# Exploring a minibinder for an IPExxxVDY family protein

The target is an IPExxxVDY family protein from a Bacteroidota bacterium.

Target sequence, possibly a single domain: MVKKLQLDYEDDNEYYYLGISSSINDYQLVFDLNKHLNMNFRRVEAFRFSNNGEEFTYSLYTYIDDDNMVNYYLLANKDVSKRLIPQFKHIDFILIVEGEIIDEEVKTLARDIKKLSRVMLASQLSADNFDKIKGLRYEFDLHLEKVFQNM

Starting binder: GVDPKVIEKYNEVRSQLLEVIALMSPEKQKQVLAKEAAKAAEILSQVREHYKGQGVSEDEIMEDFLELMAEYYQMRLDRMRKILARMPGR

The predicted pose of the binder on its target:
């Protein structure tokens, strides 16, 4: 008997990650994104994450693009002096993108964000650094479920 | 020939996927359909390479291809439905 072919479609990332370096506050970055990139980010309940018995709070904004079947999550990478993802030393915000989006669109988005006058750097990040932090992906997904249940 | 149950499942899942795609903007629909076509060509090439030189009939190759496509479409549909459930007015 000839063995049937099995394909693993999980090689497509569920999330894309963009790192943004900027010295402005979260609400100022959201204003720039909304005004100049025609997005509609809105503030939601901040993401709480515990590390070594201490809980830290990271601001979160969501933009639901229903026409394109894509959701965007702007997550702060810093609470006071504590980075959510320490490996991202110069990343102040992580833009997480979920849905029907292709690599070319993600690259275009990074370039458009980099052109914003108050943004110093914008580039795609490896999902591995987010996934390496114990419990981070699980807690973030749970937090999103809460956010969307209240909408 | 190809098992009619395989054809029926393939058509069912693809039809459901197309209904969800139709909710998108025209430009996104075009992009998503182009991605689907490219993936179908890729999967067919992999199926033909997998069975190359093994005496497998064309009907068996096509049956395996349609089963794999139905699995791919189901995965895509599940992801789209997850996003759709988060949108107001559905």

Every structure and binding outcome here comes from computation, and nothing has been measured.

## 1. What does histidine do at position 80?

The first variant has histidine in place of Met80, which sits in the binder's third helix and rests against the target's Glu100. The calculation disfavors it.

His80 keeps that contact and adds a hydrogen bond to Glu100, while the binder's Lys35 gains a salt bridge to the same residue. The site may suit a flexible, nonpolar chain better than a polar ring. The starting design remains the parent, on which the next replacement is made.

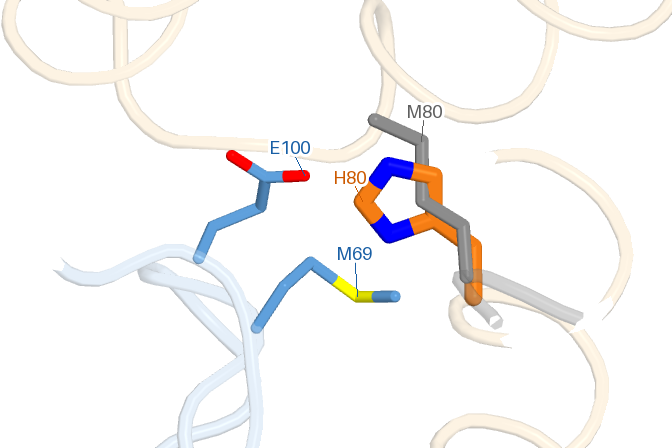
Histidine (orange) in place of the binder's Met80 (gray), with the target's Met69 and Glu100 in blue. In every panel, a dashed line is a polar contact in that particular model; only those that persist from model to model count as bonds in the text.

## 2. How does tryptophan fare at position 68?

The binder's Leu68, in helix 3, lies against the target's Leu5 and Leu7 and makes a backbone hydrogen bond to Tyr9. With tryptophan in its place, predicted binding is essentially unchanged.

The large ring keeps these contacts and spreads onto the target's Gln6 and Tyr9. Elsewhere, binder Met80 reaches target Met69, but binder Met75 and Met87 lose touch with target Tyr9 and Ile64, respectively. Gains and losses may cancel, and the parent keeps leucine.

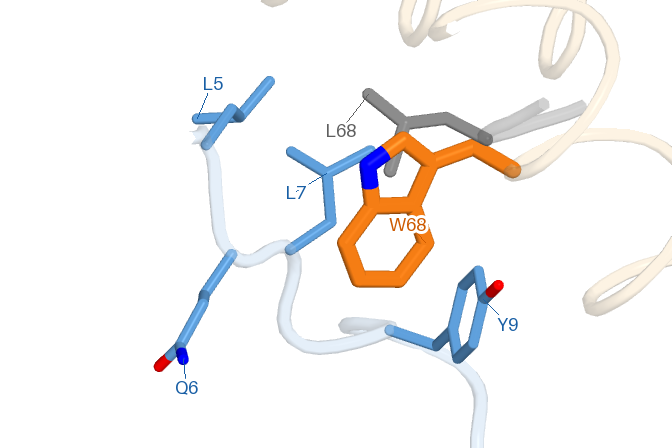
Tryptophan in place of Leu68, beside the target's Leu5, Gln6, Leu7 and Tyr9.

## 3. What happens with lysine at position 79?

Arg79, in the binder's third helix, donates a hydrogen bond to the backbone of the target's Asp12. Lysine in its place is predicted to improve binding, and this variant becomes the parent.

Lys79 only grazes the target's Asp11 and Asp12, and binder Lys82 loses a salt bridge to target Glu98. However, the binder's Val20 and Met80 both come into contact with the target's Met69. The benefit may be indirect, with the slimmer side chain letting nonpolar surfaces settle together.

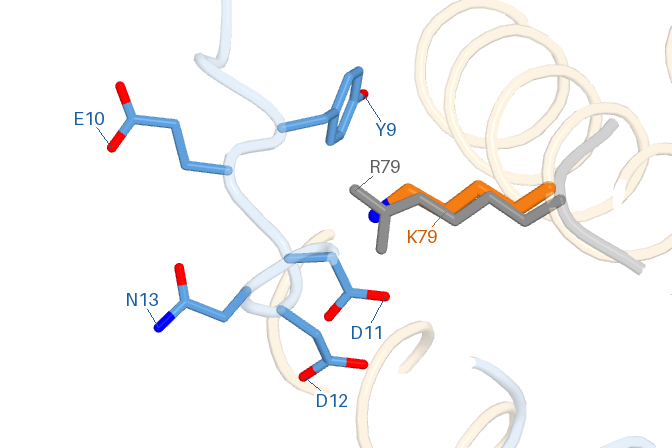
Lysine in place of Arg79, with the target's Tyr9 through Asn13.

## 4. Does the charge at position 79 matter?

This variant carries glutamine in place of the binder's Lys79, which brushes the target's Asp11 and Asp12. It comes out about level with the parent in the prediction.

Gln79 makes similarly faint contact with the target's Glu10, Asp11 and Asp12. Since a neutral residue serves as well, the earlier gain probably owes more to removing arginine than to lysine's charge. Lys79 stays.

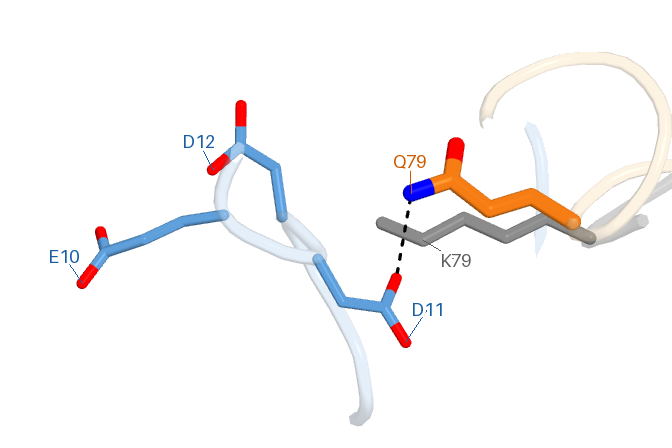
Glutamine in place of Lys79, near the target's Glu10, Asp11 and Asp12.

## 5. What about lysine at the end of the chain?

The binder's last residue, Arg90, lies in a loop and has no lasting contact with the target. Lysine in its place is predicted to be harmless.

Lys90 finds no steady partner either, so the swap probably goes unnoticed at the interface. The parent retains arginine.

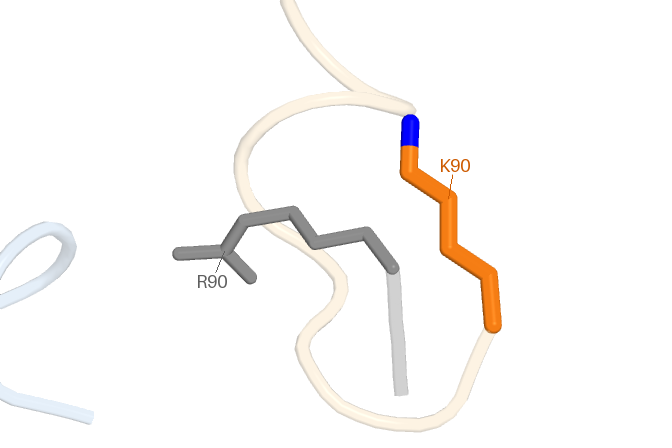
Lysine in place of Arg90, with the old binder overlaid on the new pose and no target residue near enough to draw.

## 6. How does methionine compare with leucine at position 68?

Here methionine stands in place of the binder's Leu68, the neighbor of the target's Leu5, Leu7 and Tyr9. The calculation has no real preference.

Met68 covers the same leucines and preserves the backbone hydrogen bond to Tyr9. Together with the tryptophan result, this suggests a patch that accepts hydrophobic side chains of varied shape. Leu68 is kept.

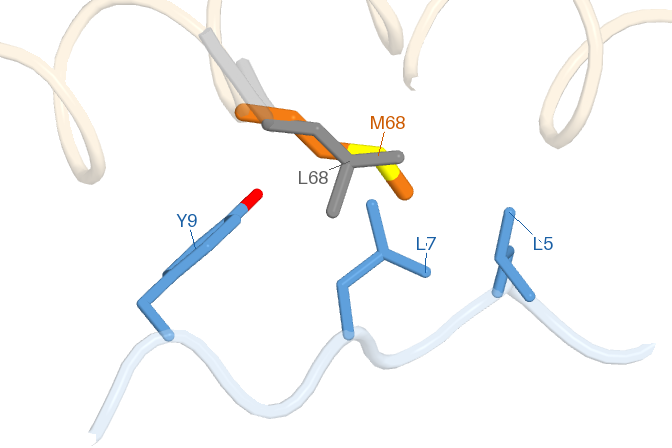
Methionine in place of Leu68, with the target's Leu5, Leu7 and Tyr9.

## 7. What does arginine do at position 80?

In the current parent, the binder's Met80 touches both Met69 and Glu100 of the target. Putting arginine in its place is predicted to impair binding.

Arg80 still meets Met69 and forms a salt bridge with Glu100. Binder Val32 also gains contact with Glu100, and binder Arg76 pairs with target Asp12. Yet histidine and arginine have now both added polar bonds here and fallen behind, perhaps because those bonds cannot repay the cost of stripping water from a polar group. Met80 stays.

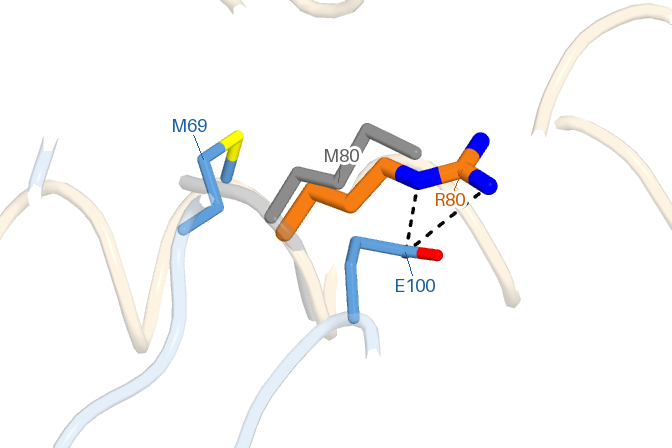
Arginine in place of Met80, beside the target's Met69 and Glu100.

## 8. How does a branched side chain fare at position 75?

Met75, in the binder's third helix, leans on the target's Tyr9. Isoleucine in its place leaves predicted binding about where it was.

Ile75 meets the same tyrosine, so nonpolar contact with the ring seems to matter more than exact shape. The replacement is not carried forward.

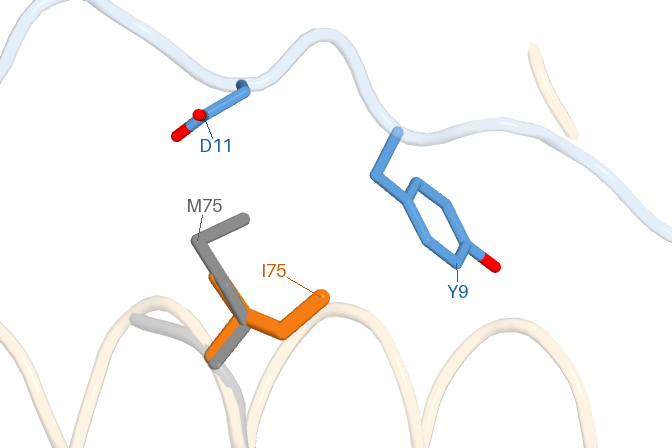
Isoleucine in place of Met75, with the target's Tyr9 and Asp11.

## 9. What happens with methionine at position 46?

In the binder's second helix, Gln46 lies alongside the target's Leu7. The variant with methionine in its place is neither favored nor disfavored by the calculation.

Met46 touches Leu7 too, and glutamine's carbon chain may already supply what that contact needs. Farther off, binder Lys79 meets target Asp12 and Gly99, and binder Lys82 hydrogen bonds to target Asn13, with no net predicted benefit. Gln46 remains.

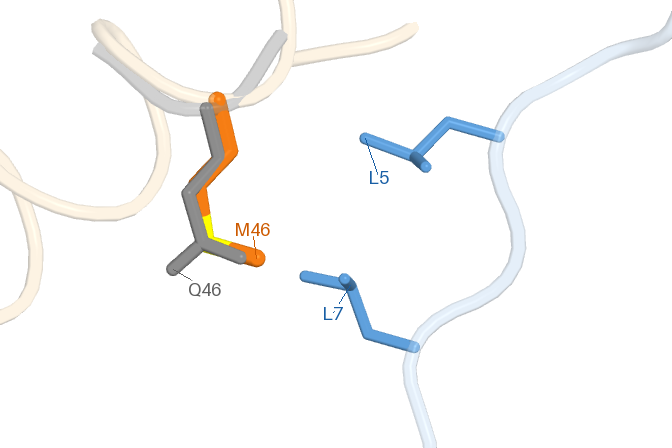
Methionine in place of Gln46, near the target's Leu5 and Leu7.

## 10. Does the charge at position 76 matter?

The binder's Arg76 extends from helix 3 to form a salt bridge with the target's Glu100. With glutamine in its place, predicted binding is reduced.

Gln76 only skims the target's Asp12 and Glu100. The binder's Lys35 picks up a salt bridge to Glu100, but apparently cannot compensate. A long, positive side chain seems well suited to this acidic spot, and the parent keeps it.

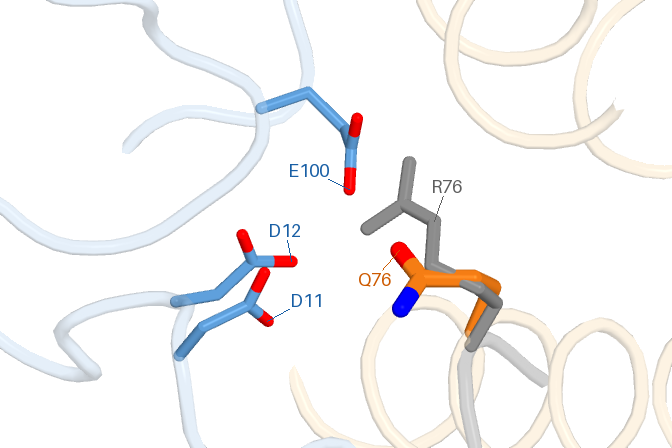
Glutamine in place of Arg76, with the target's Asp11, Asp12 and Glu100.

## 11. What does valine do at position 67?

Glu67, in the binder's third helix, forms a salt bridge with the target's Lys4. Valine in its place is predicted to be harmless.

Val67 has no persistent target contact, while binder Leu23 gains one with target Met69. The lost bridge may be worth little, as is common for charge pairs exposed to water. The parent is unchanged.

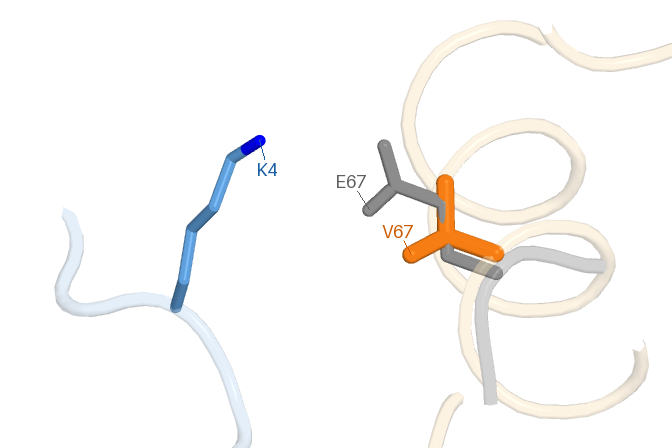
Valine in place of Glu67, with the target's Lys4.

## 12. What follows from reversing the charge at position 71?

This variant puts arginine in place of the binder's Glu71, a helix 3 residue that rests on the target's Tyr9. Predicted binding hardly moves.

Arg71 makes only glancing contact with the target's Leu5, Gln6, Leu7 and Tyr9, and binder Ile83 gains contact with target Asn71. Neither charge appears important here, and Glu71 stays.

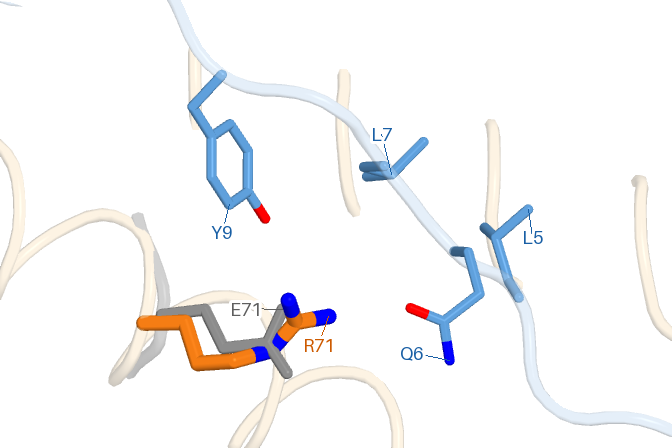
Arginine in place of Glu71, near the target's Leu5, Gln6, Leu7 and Tyr9.

## 13. How does leucine fare at position 87?

Met87, in the binder's closing loop, nestles against the target's Ile64, Asp66 and Met69. With leucine in its place, the variant roughly ties with the parent in the prediction.

Leu87 holds on to Ile64 and Asp66 but no longer reaches Met69. Other binder residues already cover Met69, which may explain the tolerance. Methionine is retained.

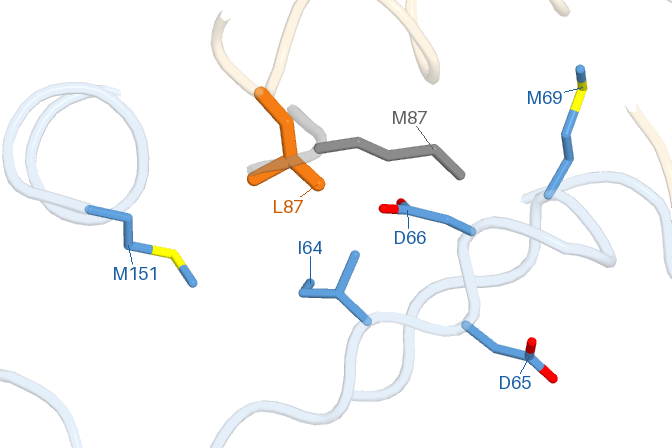
Leucine in place of Met87, with the target's Ile64, Asp65, Asp66, Met69 and Met151.

## 14. What does a positive charge do at position 67?

Now arginine goes in place of the binder's Glu67, the salt bridge partner of the target's Lys4. Predicted binding is effectively unchanged.

Arg67 lies against Lys4, bringing like charges close, but it also hydrogen bonds to the backbone of target Leu5, as does the binder's Asp64. These bonds may offset the repulsion, or charge may simply count for little here, as valine suggested. Glu67 is kept.

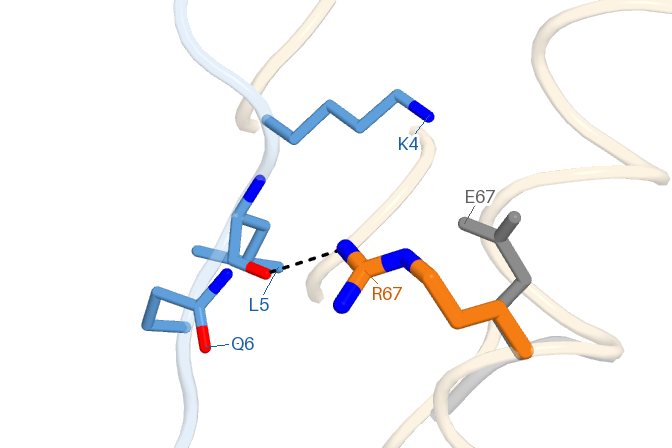
Arginine in place of Glu67, beside the target's Lys4, Leu5 and Gln6.

## 15. What happens with methionine at position 83?

Near the end of helix 3, the binder's Ile83 contacts the target's Met69, Glu98 and Gly99. Methionine in its place comes out ahead in the prediction and joins Lys79 in the new parent.

Met83 keeps those contacts and extends to Val70 and Asn71 on a target strand. Its longer, unbranched chain probably fits this surface more fully, and methionine also tends to suit helices better than isoleucine does.

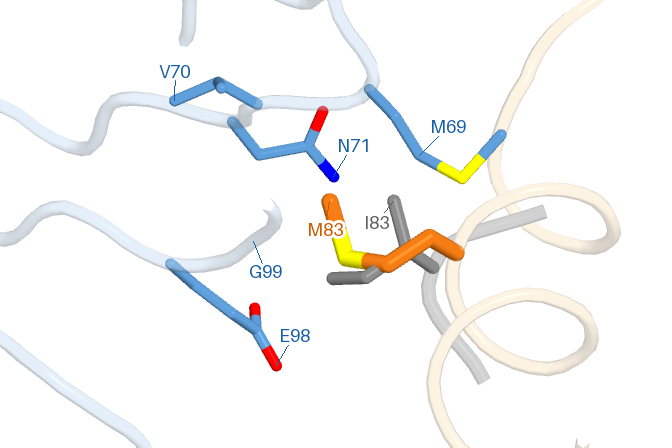
Methionine in place of Ile83, with the target's Met69, Val70, Asn71, Glu98 and Gly99.

## 16. Does position 67 need a side chain?

Glycine in place of the binder's Glu67 removes the side chain that pairs with the target's Lys4. The calculation is largely indifferent.

Gly67 makes no sustained contact with the target. With valine, arginine and glycine all tolerated, this position seems to contribute little. The parent keeps glutamate.

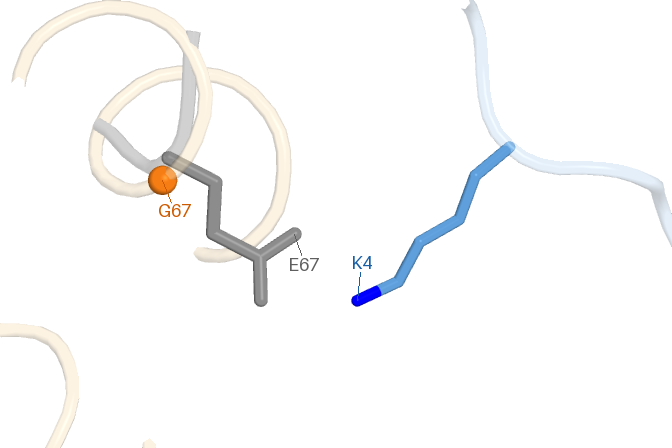
Glycine in place of Glu67, with the target's Lys4.

## 17. How does aspartate fare at position 25?

Ser25, in a binder loop, touches the target's Asp67, shares a backbone-to-backbone hydrogen bond with it, and also hydrogen bonds to the target's Asn68. Aspartate in its place is predicted to be neither helpful nor harmful.

Asp25 loses the bond to Asn68 but keeps its hold on Asp67. The backbone likely does most of the work here, and Ser25 stays.

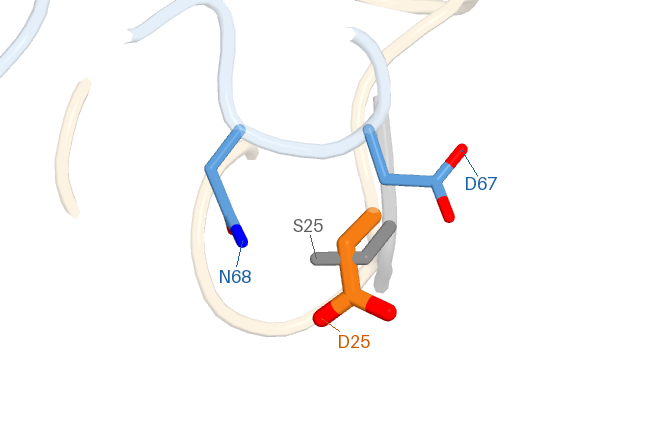
Aspartate in place of Ser25, beside the target's Asp67 and Asn68.

## 18. What does asparagine do at position 64?

The binder's Asp64, in helix 3, makes only fleeting contact with the target's Lys4 and Leu5. Asparagine in its place is favored by the calculation and is carried forward.

Asn64 settles against both residues and hydrogen bonds to the Leu5 backbone. The binder's Glu63 gains a salt bridge to Lys4, and its Glu67 now lies against that lysine. A neutral amide is easier to bury than a carboxylate and can donate a hydrogen bond, which may let this target segment draw closer.

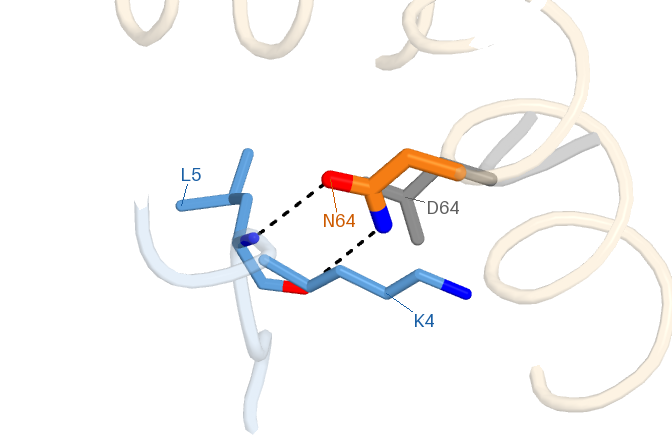
Asparagine in place of Asp64, with the target's Lys4 and Leu5.

## What this target wants from a binder

The best design combines Asn64, Lys79 and Met83. It comes out far ahead of the starting binder in the prediction, with a confidently modelled interface.

Final binder: GVDPKVIEKYNEVRSQLLEVIALMSPEKQKQVLAKEAAKAAEILSQVREHYKGQGVSEDEIMENFLELMAEYYQMRLDKMRKMLARMPGR

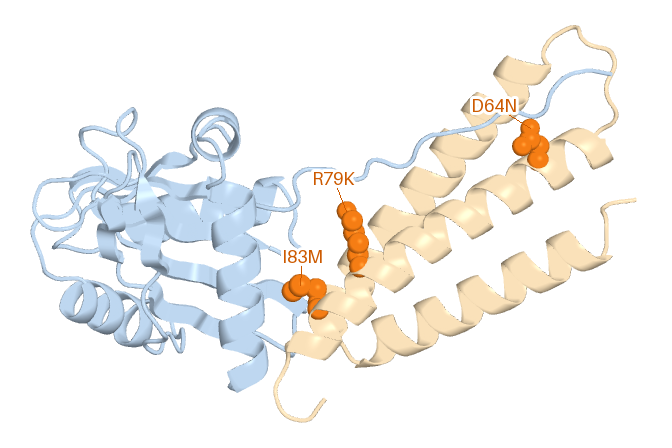
The final complex, with the target in pale blue, the binder in pale orange and the side chains that differ from the start as orange spheres.

The modelled interface has two main regions. Along the target's N-terminal segment, the predictions favor neutral asparagine at binder position 64, beside Lys4 and Leu5. They accept varied hydrophobic residues at 68, over Leu5 and Leu7, and methionine or isoleucine at 75, against Tyr9. The binder's Ile43, His50 and Tyr72 also line this segment but are untested.

Around the target's Met69 and Glu100, the predictions favor methionine at binder positions 80 and 83 and arginine at 76. The binder's Met24, Leu84 and Met87 add nonpolar cover, while its Lys28 and Arg86, both untested, form salt bridges with target Glu105 and Glu98, respectively. At 79, lysine is preferred to arginine and pairs with target Asp12 in the final model, although glutamine does about as well.

The calculation disfavors histidine or arginine at binder position 80, even with their extra polar bonds, and the loss of charge that glutamine brings at 76. Positions 25, 46, 67, 71, 87 and 90 tolerate the replacements tried. Overall, the predictions favor snug, uncharged contacts, with a positive charge where position 76 faces the target's Glu100.